The target is a GCN5-related N-acetyltransferase from Chthoniobacter flavus.

Target sequence: MLTMRSAAEHEVPTLHRLGLSSFQNRDRFDWGWTEEYLQYLLSTSSGFLHVAEVAGEPQIVGLHCGVWNYPECREDQCRFYWLYIDSRFRRRGIGTQLIQYSLARAAERGKRSAIVGIWGSDEPARQVVEHLGFQQVETLNLMRLTLD

Starting minibinder sequence: SYNDLLHMVQFLKWLVEKAVKNEKLRKILLAQLNKLEKILKEARKKPKYDEDLDKAPEEVVKDIADDLKKGKEKVVLKNLRFIFGPFYKEAFKN

Predicted starting complex, target first:
């Protein structure tokens, strides 16, 4: 019933809406969540945009995207950016299966590791990646000094 | 991180190539993005810039993409300063 594949270019508006309508915490770095960015991922050999689909409505229930070549990093390391699941299809393992699908594609490309950034407040995303065996390697602290 | 900002610069360069019809303005924007990319690569080699980068205000790339499509190149250059914080004097000198 669940099928995973690369997105087609004509699906970009639907995928953009899926990300906008997701009930997961918004990333603080949603700097690129535009249809143009999704088109960019499909247009470059380094980008990926994977989808999970079901028979019926809605057909597309999840997306996962990132890049195979993380700039200025080891050639065998890729970077995962966004995972969005339709709220009506949450907690059915779709997020895990999408990341597993992307990891299989990364292995086919000779990747030996994948990096994901998780906001500390994004418990659902953290649960998914920990379930898959991701290990925390860094913590970034955002610190502010207000000047009056 | 610097790597995520480098990824964003690569996307913005692609978008400028696709969206900016005026050849002179396209070359100017690409030159500025190339300078910014170089500055980010050098800043990645300096530990203090990792901390400064964390203080940069968050920028919405959607607004930048929309402004490029509307020909608002000066607004785009202003917004790039917010993304890149302490690097902006080098990128926007001249």
């Amino acid at each position: 019933m669940l099928t995973m594949r690369s997105a087609a270019e004509h699906e970009v508006p639907t995928l953009h809406r899926l990300g906008l309508s997701s009930f997961q915490n918004r990333d603080r770095f949603d700097w690129g969540w535009t249809e143009e960015y999704l088109q960019y991922l499909l247009s470059t050999s380094s980008g990926f945009l994977h989808v999970a689909e079901v028979a019926g409505e809605p057909q597309i229930v999840g997306l996962h995207c990132g890049v195979w070549n993380y700039p200025e990093c080891r050639e065998d390391q890729c970077r995962f950016y966004w995972l969005y699941i339709d709220s009506r299809f949450r907690r059915r393992g779709i997020g895990t299966q999408l990341i597993q699908y992307s990891l299989a594609r990364a292995a086919e490309r000779g990747k030996r590791s994948a990096i994901v950034g998780i906001w500390g407040s994004d418990e659902p995303a953290r649960q998914v990646v920990e379930h898959l065996g991701f290990q925390q390697v860094e913590t970034l602290n955002l610190m502010r000094l207000t000047l009056d | 991180s610097y790597n995520d900002l480098l990824h964003m610069v690569q996307f913005l360069k692609w978008l400028v190539e696709k969206a900016v019809k005026n050849e002179k303005l396209r070359k100017i924007l690409l030159a500025q993005l190339n300078k910014l990319e170089k500055i980010l690569k050098e800043a990645r080699k300096k530990p203090k810039y990792d901390e400064d980068l964390d203080k940069a205000p968050e920028e919405v790339v959607k607004d930048i993409a929309d402004d490029l499509k509307k020909g608002k190149e000066k607004v785009v250059l202003k917004n790039l300063r917010f993304i890149f914080g302490p690097f902006y004097k080098e990128a926007f000198k001249n």

All structures and binding effects here are model predictions, so experiments might show something different.

## Step 1: F11→N

What verdict would you give F11→N for binding the target? Unfavourable; predicted binding goes down. The edit replaces an aromatic side chain in the binder's first helix with a small polar one. Neither version can be placed reliably on the target, so no contact explains the drop. The starting design remains the incumbent, the best so far.

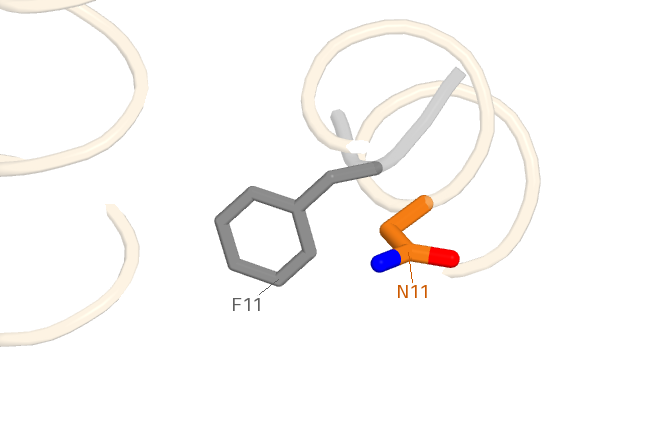
F11→N, with the old binder laid onto the new pose and no target residue in range; close-ups show old side chains in gray, new ones in orange and target residues in blue. These views use one predicted model apiece and draw its polar contacts as dashes; the discussion ignores those that don't recur across predictions.

## Step 2: Q10→D

Does Q10→D reduce binding to the target? Yes, the model expects it to. The binder's position is uncertain with either residue. Aspartate is shorter than glutamine, charged and less suited to the middle of a helix, which may matter here in helix 1. The edit is dropped.

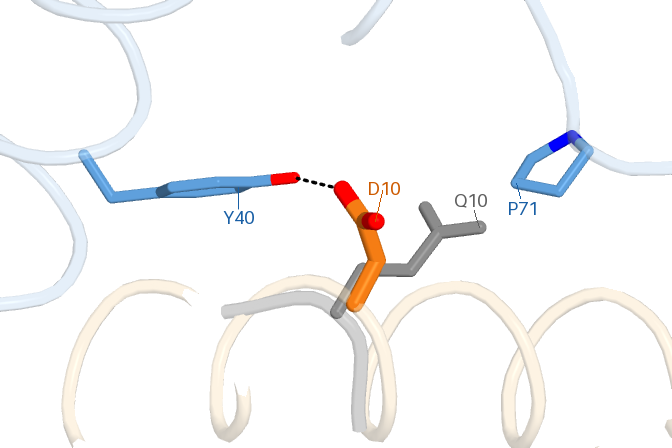
Q10→D beside the target's Y40 and P71.

## Step 3: Y2→K

How would you describe the impact of Y2→K on binding? Negative, by prediction. An aromatic ring in the binder's opening loop gives way to a flexible, positive side chain. With no dependable docking before or after, the cause is unclear, and Y2 stays.

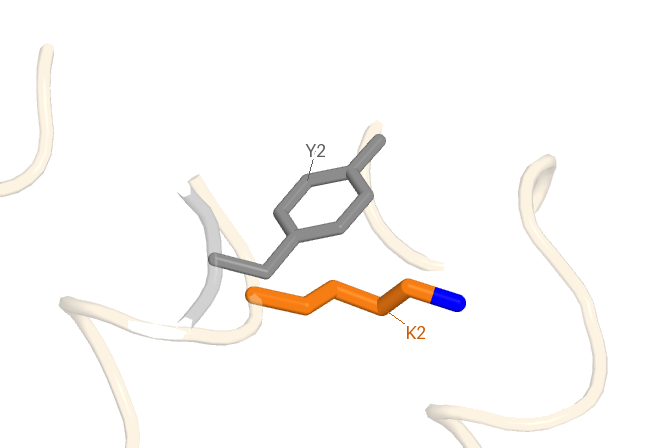
Y2→K, with no target residue near enough to draw.

## Step 4: F11→I

What is the verdict on F11→I? Unfavourable; computed binding falls. Isoleucine keeps binder position 11 hydrophobic but lacks the flat ring. Since asparagine also loses, the ring itself may matter, though there is still no trustworthy complex to check this against. The incumbent is unchanged.

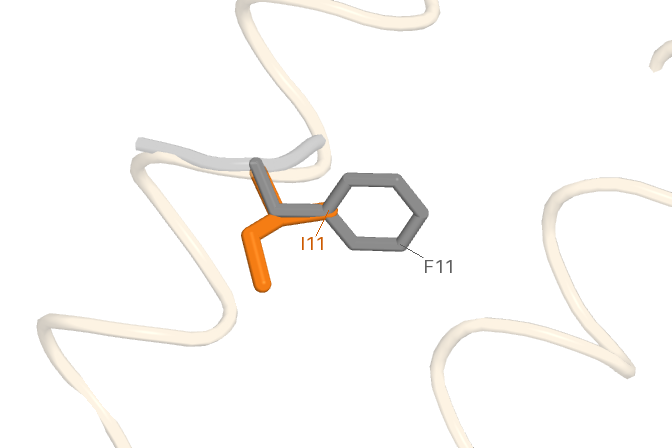
L-shaped and ring-shaped side chains of F11→I, with the old binder laid onto the new pose and no target residue in range.

## Step 5: L5→S

Does L5→S weaken binding? No, it is predicted to strengthen it. The binder now settles into a definite position, with S5, early in helix 1, just grazing the target's E72. So faint a contact hardly explains the gain. A small polar residue may simply sit more easily than leucine beside this acidic loop. The variant becomes the incumbent.

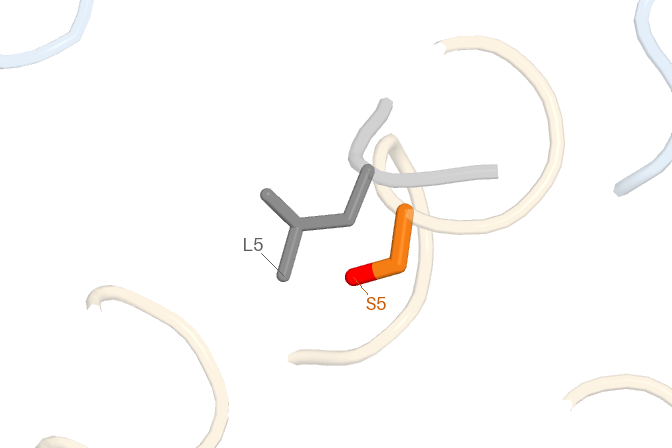
L5→S, with no target residue close enough to show.

## Step 6: D4→W

What impact does D4→W have on binding? A negative one, the model suggests. In the incumbent, D4 of helix 1 hydrogen-bonds to the target's Y70 and Y81 and forms a salt bridge with its R79. With tryptophan, the docking becomes uncertain again. A bulky, neutral ring probably cannot replace a small carboxylate among these polar groups, so D4 is kept.

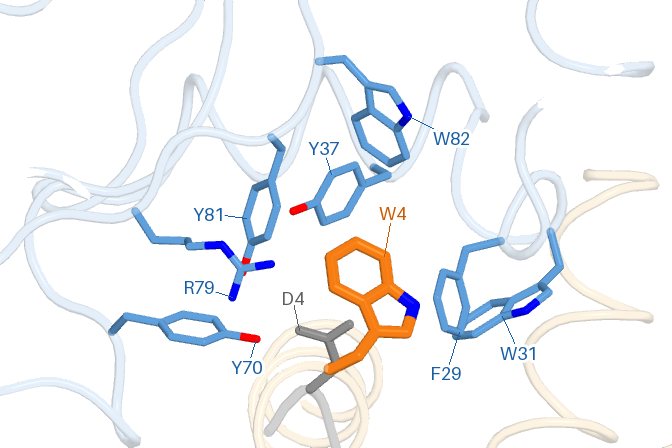
D4→W among target residues including W31, Y70, R79 and Y81.

## Step 7: F82→L

How would you judge F82→L for binding the target? Favourable; modelled binding goes up. Position 82 lies in the binder's helix 4, and neither residue makes lasting contact with the target. The smaller hydrophobic side chain might help the binder's own packing, but the interface offers no explanation. The new incumbent carries L5→S/F82→L.

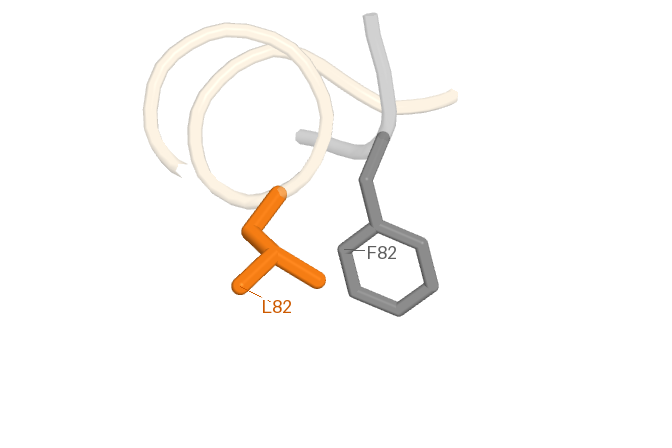
F82→L, with the old binder superposed on the new pose and no target residue nearby.

## Step 8: M8→V

Does M8→V reduce binding? Yes, in the prediction it does. Both residues rest against the target's W31 from helix 1, but other contacts disappear: binder Y2 leaves target I115, binder N3 loses its backbone hydrogen bond to target Y70, and binder D4 loses its hydrogen bond to W31. Short, branched valine may hold the start of the helix less well than a long, unbranched side chain. The edit is discarded.

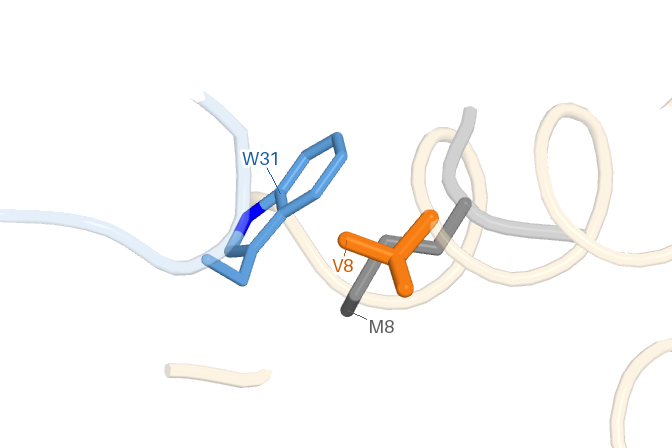
M8→V next to the target's W31.

## Step 9: D4→N

How would you describe the effect of D4→N on binding? Negative, as computed. Asparagine has nearly the shape of aspartate but no charge. The salt bridge to the target's R79 goes, as do the hydrogen bonds to its W31 and Y81. The binder shifts, leaving N4 against target Y70, P71 and E72, with a backbone hydrogen bond to Y70.

Binder Y2, N3 and H7 also lose contacts, with target I115, Y70 and W31 respectively. The negative charge seems to fix this end of the helix in place, and the incumbent keeps it.

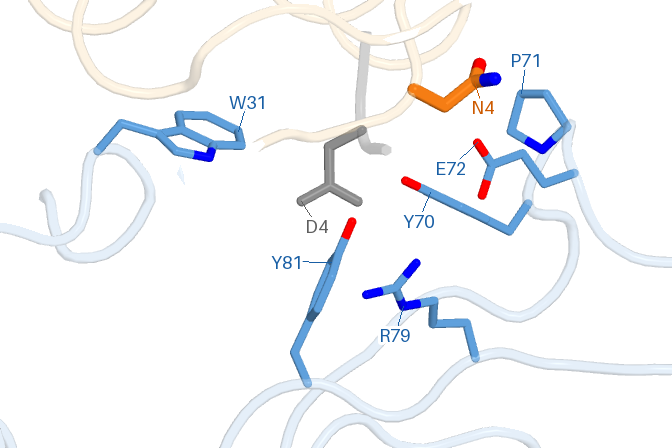
D4→N with the target's W31, Y70, P71, E72, R79 and Y81.

## Step 10: V61→T

What verdict would you give V61→T? Unfavourable; expected binding goes down. V61, in the binder's helix 3, leans on the target's W31. Threonine swaps a methyl group for a hydroxyl, has no stable contact with the target, and the binder docks differently. The added polarity may spoil a hydrophobic patch that supports the incumbent's arrangement. V61 stays.

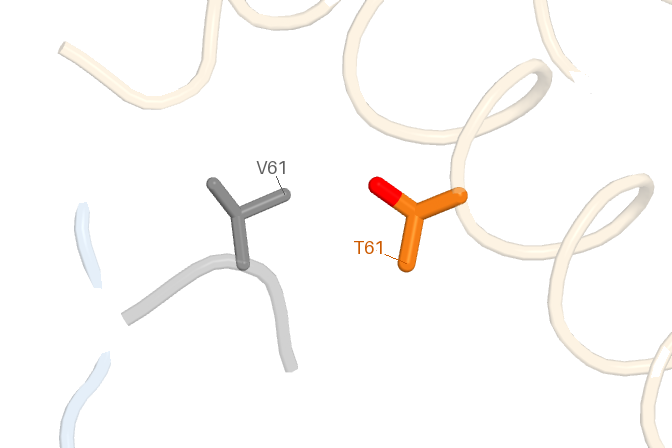
V61→T, with the old binder laid onto the new pose and no target residue within drawing range.

## Step 11: F11→M

Does F11→M lower binding to the target? Yes, the predicted loss is large. In the incumbent, F11 nestles among the target's W31, E36, Y37 and Y40, whereas the methionine variant has no reliable placement. This largely aromatic site appears to want a broad, rigid ring, in keeping with the earlier losses for asparagine and isoleucine. The edit is not kept.

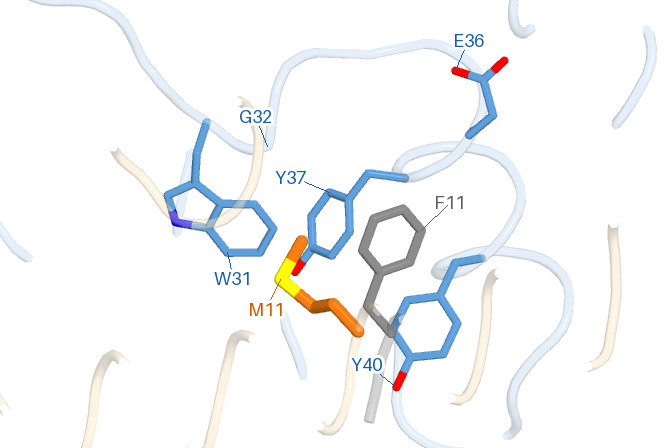
F11→M near the target's W31, E36, Y37 and Y40, with the variant laid onto the earlier design's pose.

## Step 12: L6→M

What is the impact of L6→M on binding? Strongly negative, according to the model. L6 of helix 1 lies against the target's P71 and E72 and makes a backbone hydrogen bond to E72. With methionine, the model loses confidence in where the binder sits. Leucine's compact fork may fit this loop better than a flexible chain of similar size. The incumbent stands.

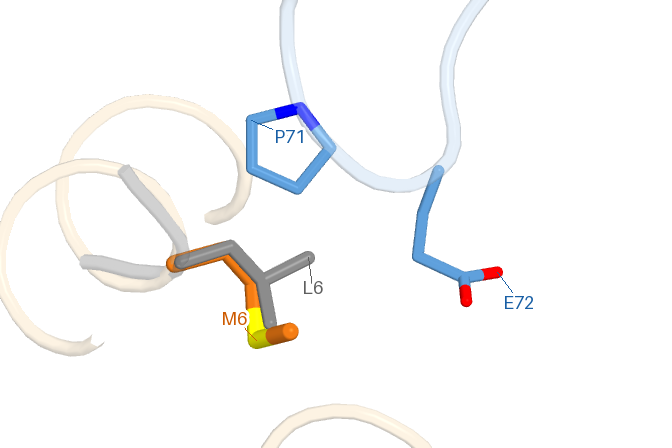
L6→M beside the target's P71 and E72.

## Step 13: W14→V

How would you rate W14→V for binding the target? Very unfavourable; predicted binding drops sharply. W14, further along helix 1, spreads over Q39, Y40 and S43 on a target helix. Valine leaves no convincing bound arrangement, probably because it covers so much less surface than the indole ring. W14 is retained.

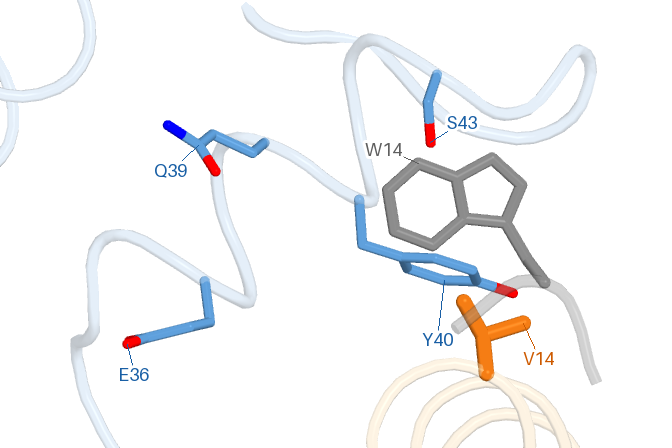
W14→V facing the target's E36, Q39, Y40 and S43.

## Step 14: M8→K

Does M8→K reduce binding? No, it greatly increases it in the model. Like methionine, lysine lies against the target's W31, but the binder shifts and brings helix 4 into play. Binder V75 meets target E36, binder K78 forms a salt bridge with that same glutamate, and binder N79 hydrogen-bonds to target T34. In exchange, binder Y2 leaves target I115, and binder F11 and E58 leave W31.

Unlike valine, lysine keeps a long, unbranched chain, and it adds a positive charge, which can interact well with an aromatic ring. The gain plausibly comes from the repositioning as a whole. The incumbent now carries L5→S/M8→K/F82→L.

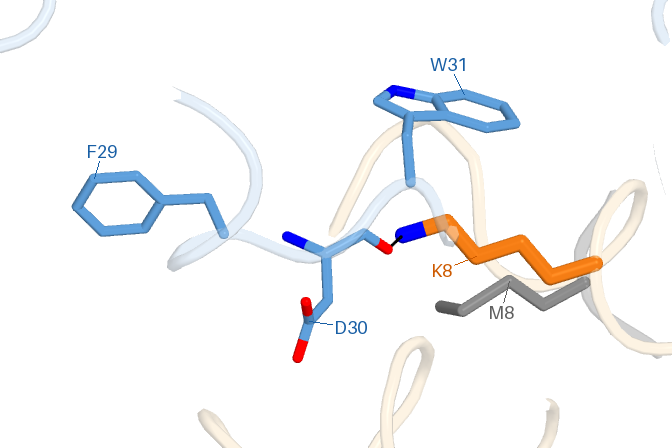
M8→K near the target's F29, D30 and W31.

## Step 15: K46→N

How would you describe the impact of K46→N? Strongly negative for computed binding. Neither residue in this binder loop stays in touch with the target. However, nearby binder R44 loses its hydrogen bond to the backbone of target E72, and binder N79 no longer rests against target T34. The effect looks indirect, perhaps through altered loop shape or the missing charge. The edit is set aside.

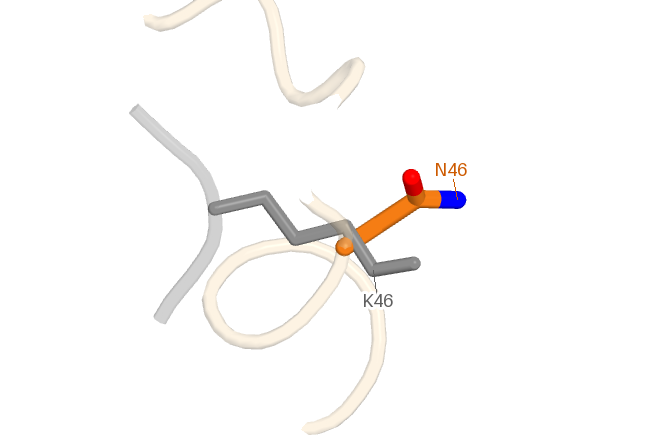
K46→N, with the old binder overlaid on the new pose and no target residue close by.

## Step 16: F11→M

What verdict does F11→M earn on the present incumbent? Very unfavourable; modelled binding falls steeply. F11 no longer reaches the target's W31 but still presses against its E36, Y37 and Y40. Methionine again leaves the docking unresolved, suggesting that the contacts from helix 4 cannot make up for the ring. F11 stays.

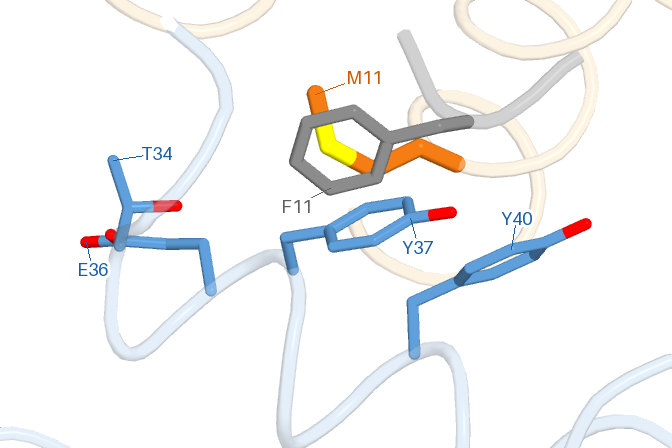
F11→M among the target's T34, E36, Y37 and Y40.

## Step 17: R81→P

Does R81→P weaken binding to the target? Yes, severely, by prediction. Binder position 81 has no persistent target contact either way, but proline lacks a backbone NH and probably distorts helix 4. Binder S5 and L6 lose their backbone hydrogen bonds to target E72, and binder H7 leaves target V67. New contacts, from binder N3 to target Y70 and a salt bridge from binder K41 to E72, evidently do not compensate. The incumbent holds.

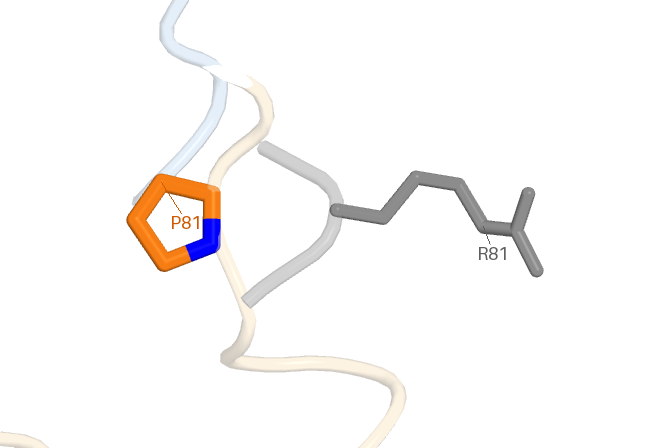
R81→P, with the old binder laid onto the new pose and no target residue near enough to appear.

## Step 18: D4→E

How would you describe the impact of D4→E on binding? Negligible, the model suggests. The longer glutamate keeps the salt bridge to the target's R79 and still touches its Y70, while trading hydrogen bonds to target Y70 and Y81 for one to W31. Given the losses with tryptophan and asparagine, charge seems to matter more here than exact length. With no clear gain, D4 remains.

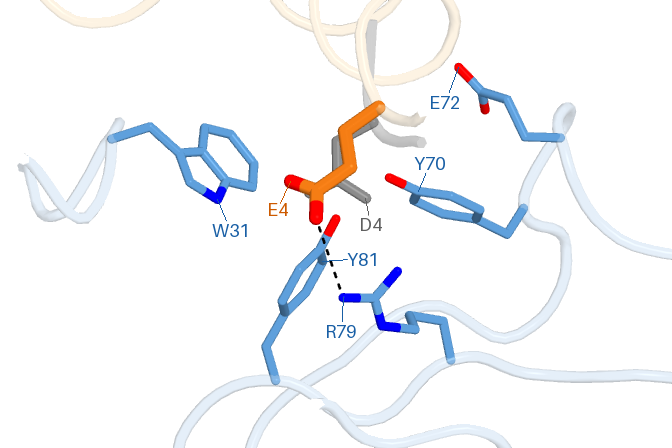
D4→E with the target's W31, Y70, E72, R79 and Y81.

## What this target wants

The best design comes from step 14 and carries L5→S/M8→K/F82→L. It is predicted to bind far better than the start, and its interface is modelled with confidence.

Final sequence: SYNDSLHKVQFLKWLVEKAVKNEKLRKILLAQLNKLEKILKEARKKPKYDEDLDKAPEEVVKDIADDLKKGKEKVVLKNLRLIFGPFYKEAFKN

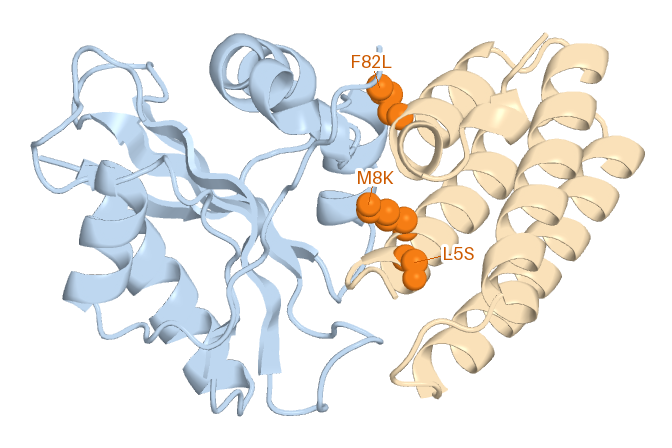
The final complex, with the target in pale blue, the binder in pale orange and the side chains changed from the start as orange spheres.

The predictions favor an interface carried by the binder's helix 1. They call for an acid at position 4 to pair with target R79, a small serine at 5, and leucine at 6 against target P71 and E72. Position 8 does best with lysine alongside target W31. Large aromatics suit the rest of the helix: F11 against target E36, Y37 and Y40, and W14 over target Q39, Y40 and S43.

Binder H7 sits centrally among the target's W31, Y37, Y40, V67, Y70, P71 and Y81, while binder R44 holds target E72. From helix 4, V75, K78 and N79 engage the target's E36 and T34 patch. These positions are never edited, so their value is inferred from contacts alone.

The predictions argue against neutralising binder position 4, removing the rings at 11 or 14, or putting methionine at 6, valine at 8 or aspartate at 10. Residues outside the final interface count too: leucine is favored over phenylalanine at 82, and Y2, K46 and V61 fare better than their replacements, as does R81, where a helix-breaking proline is best avoided.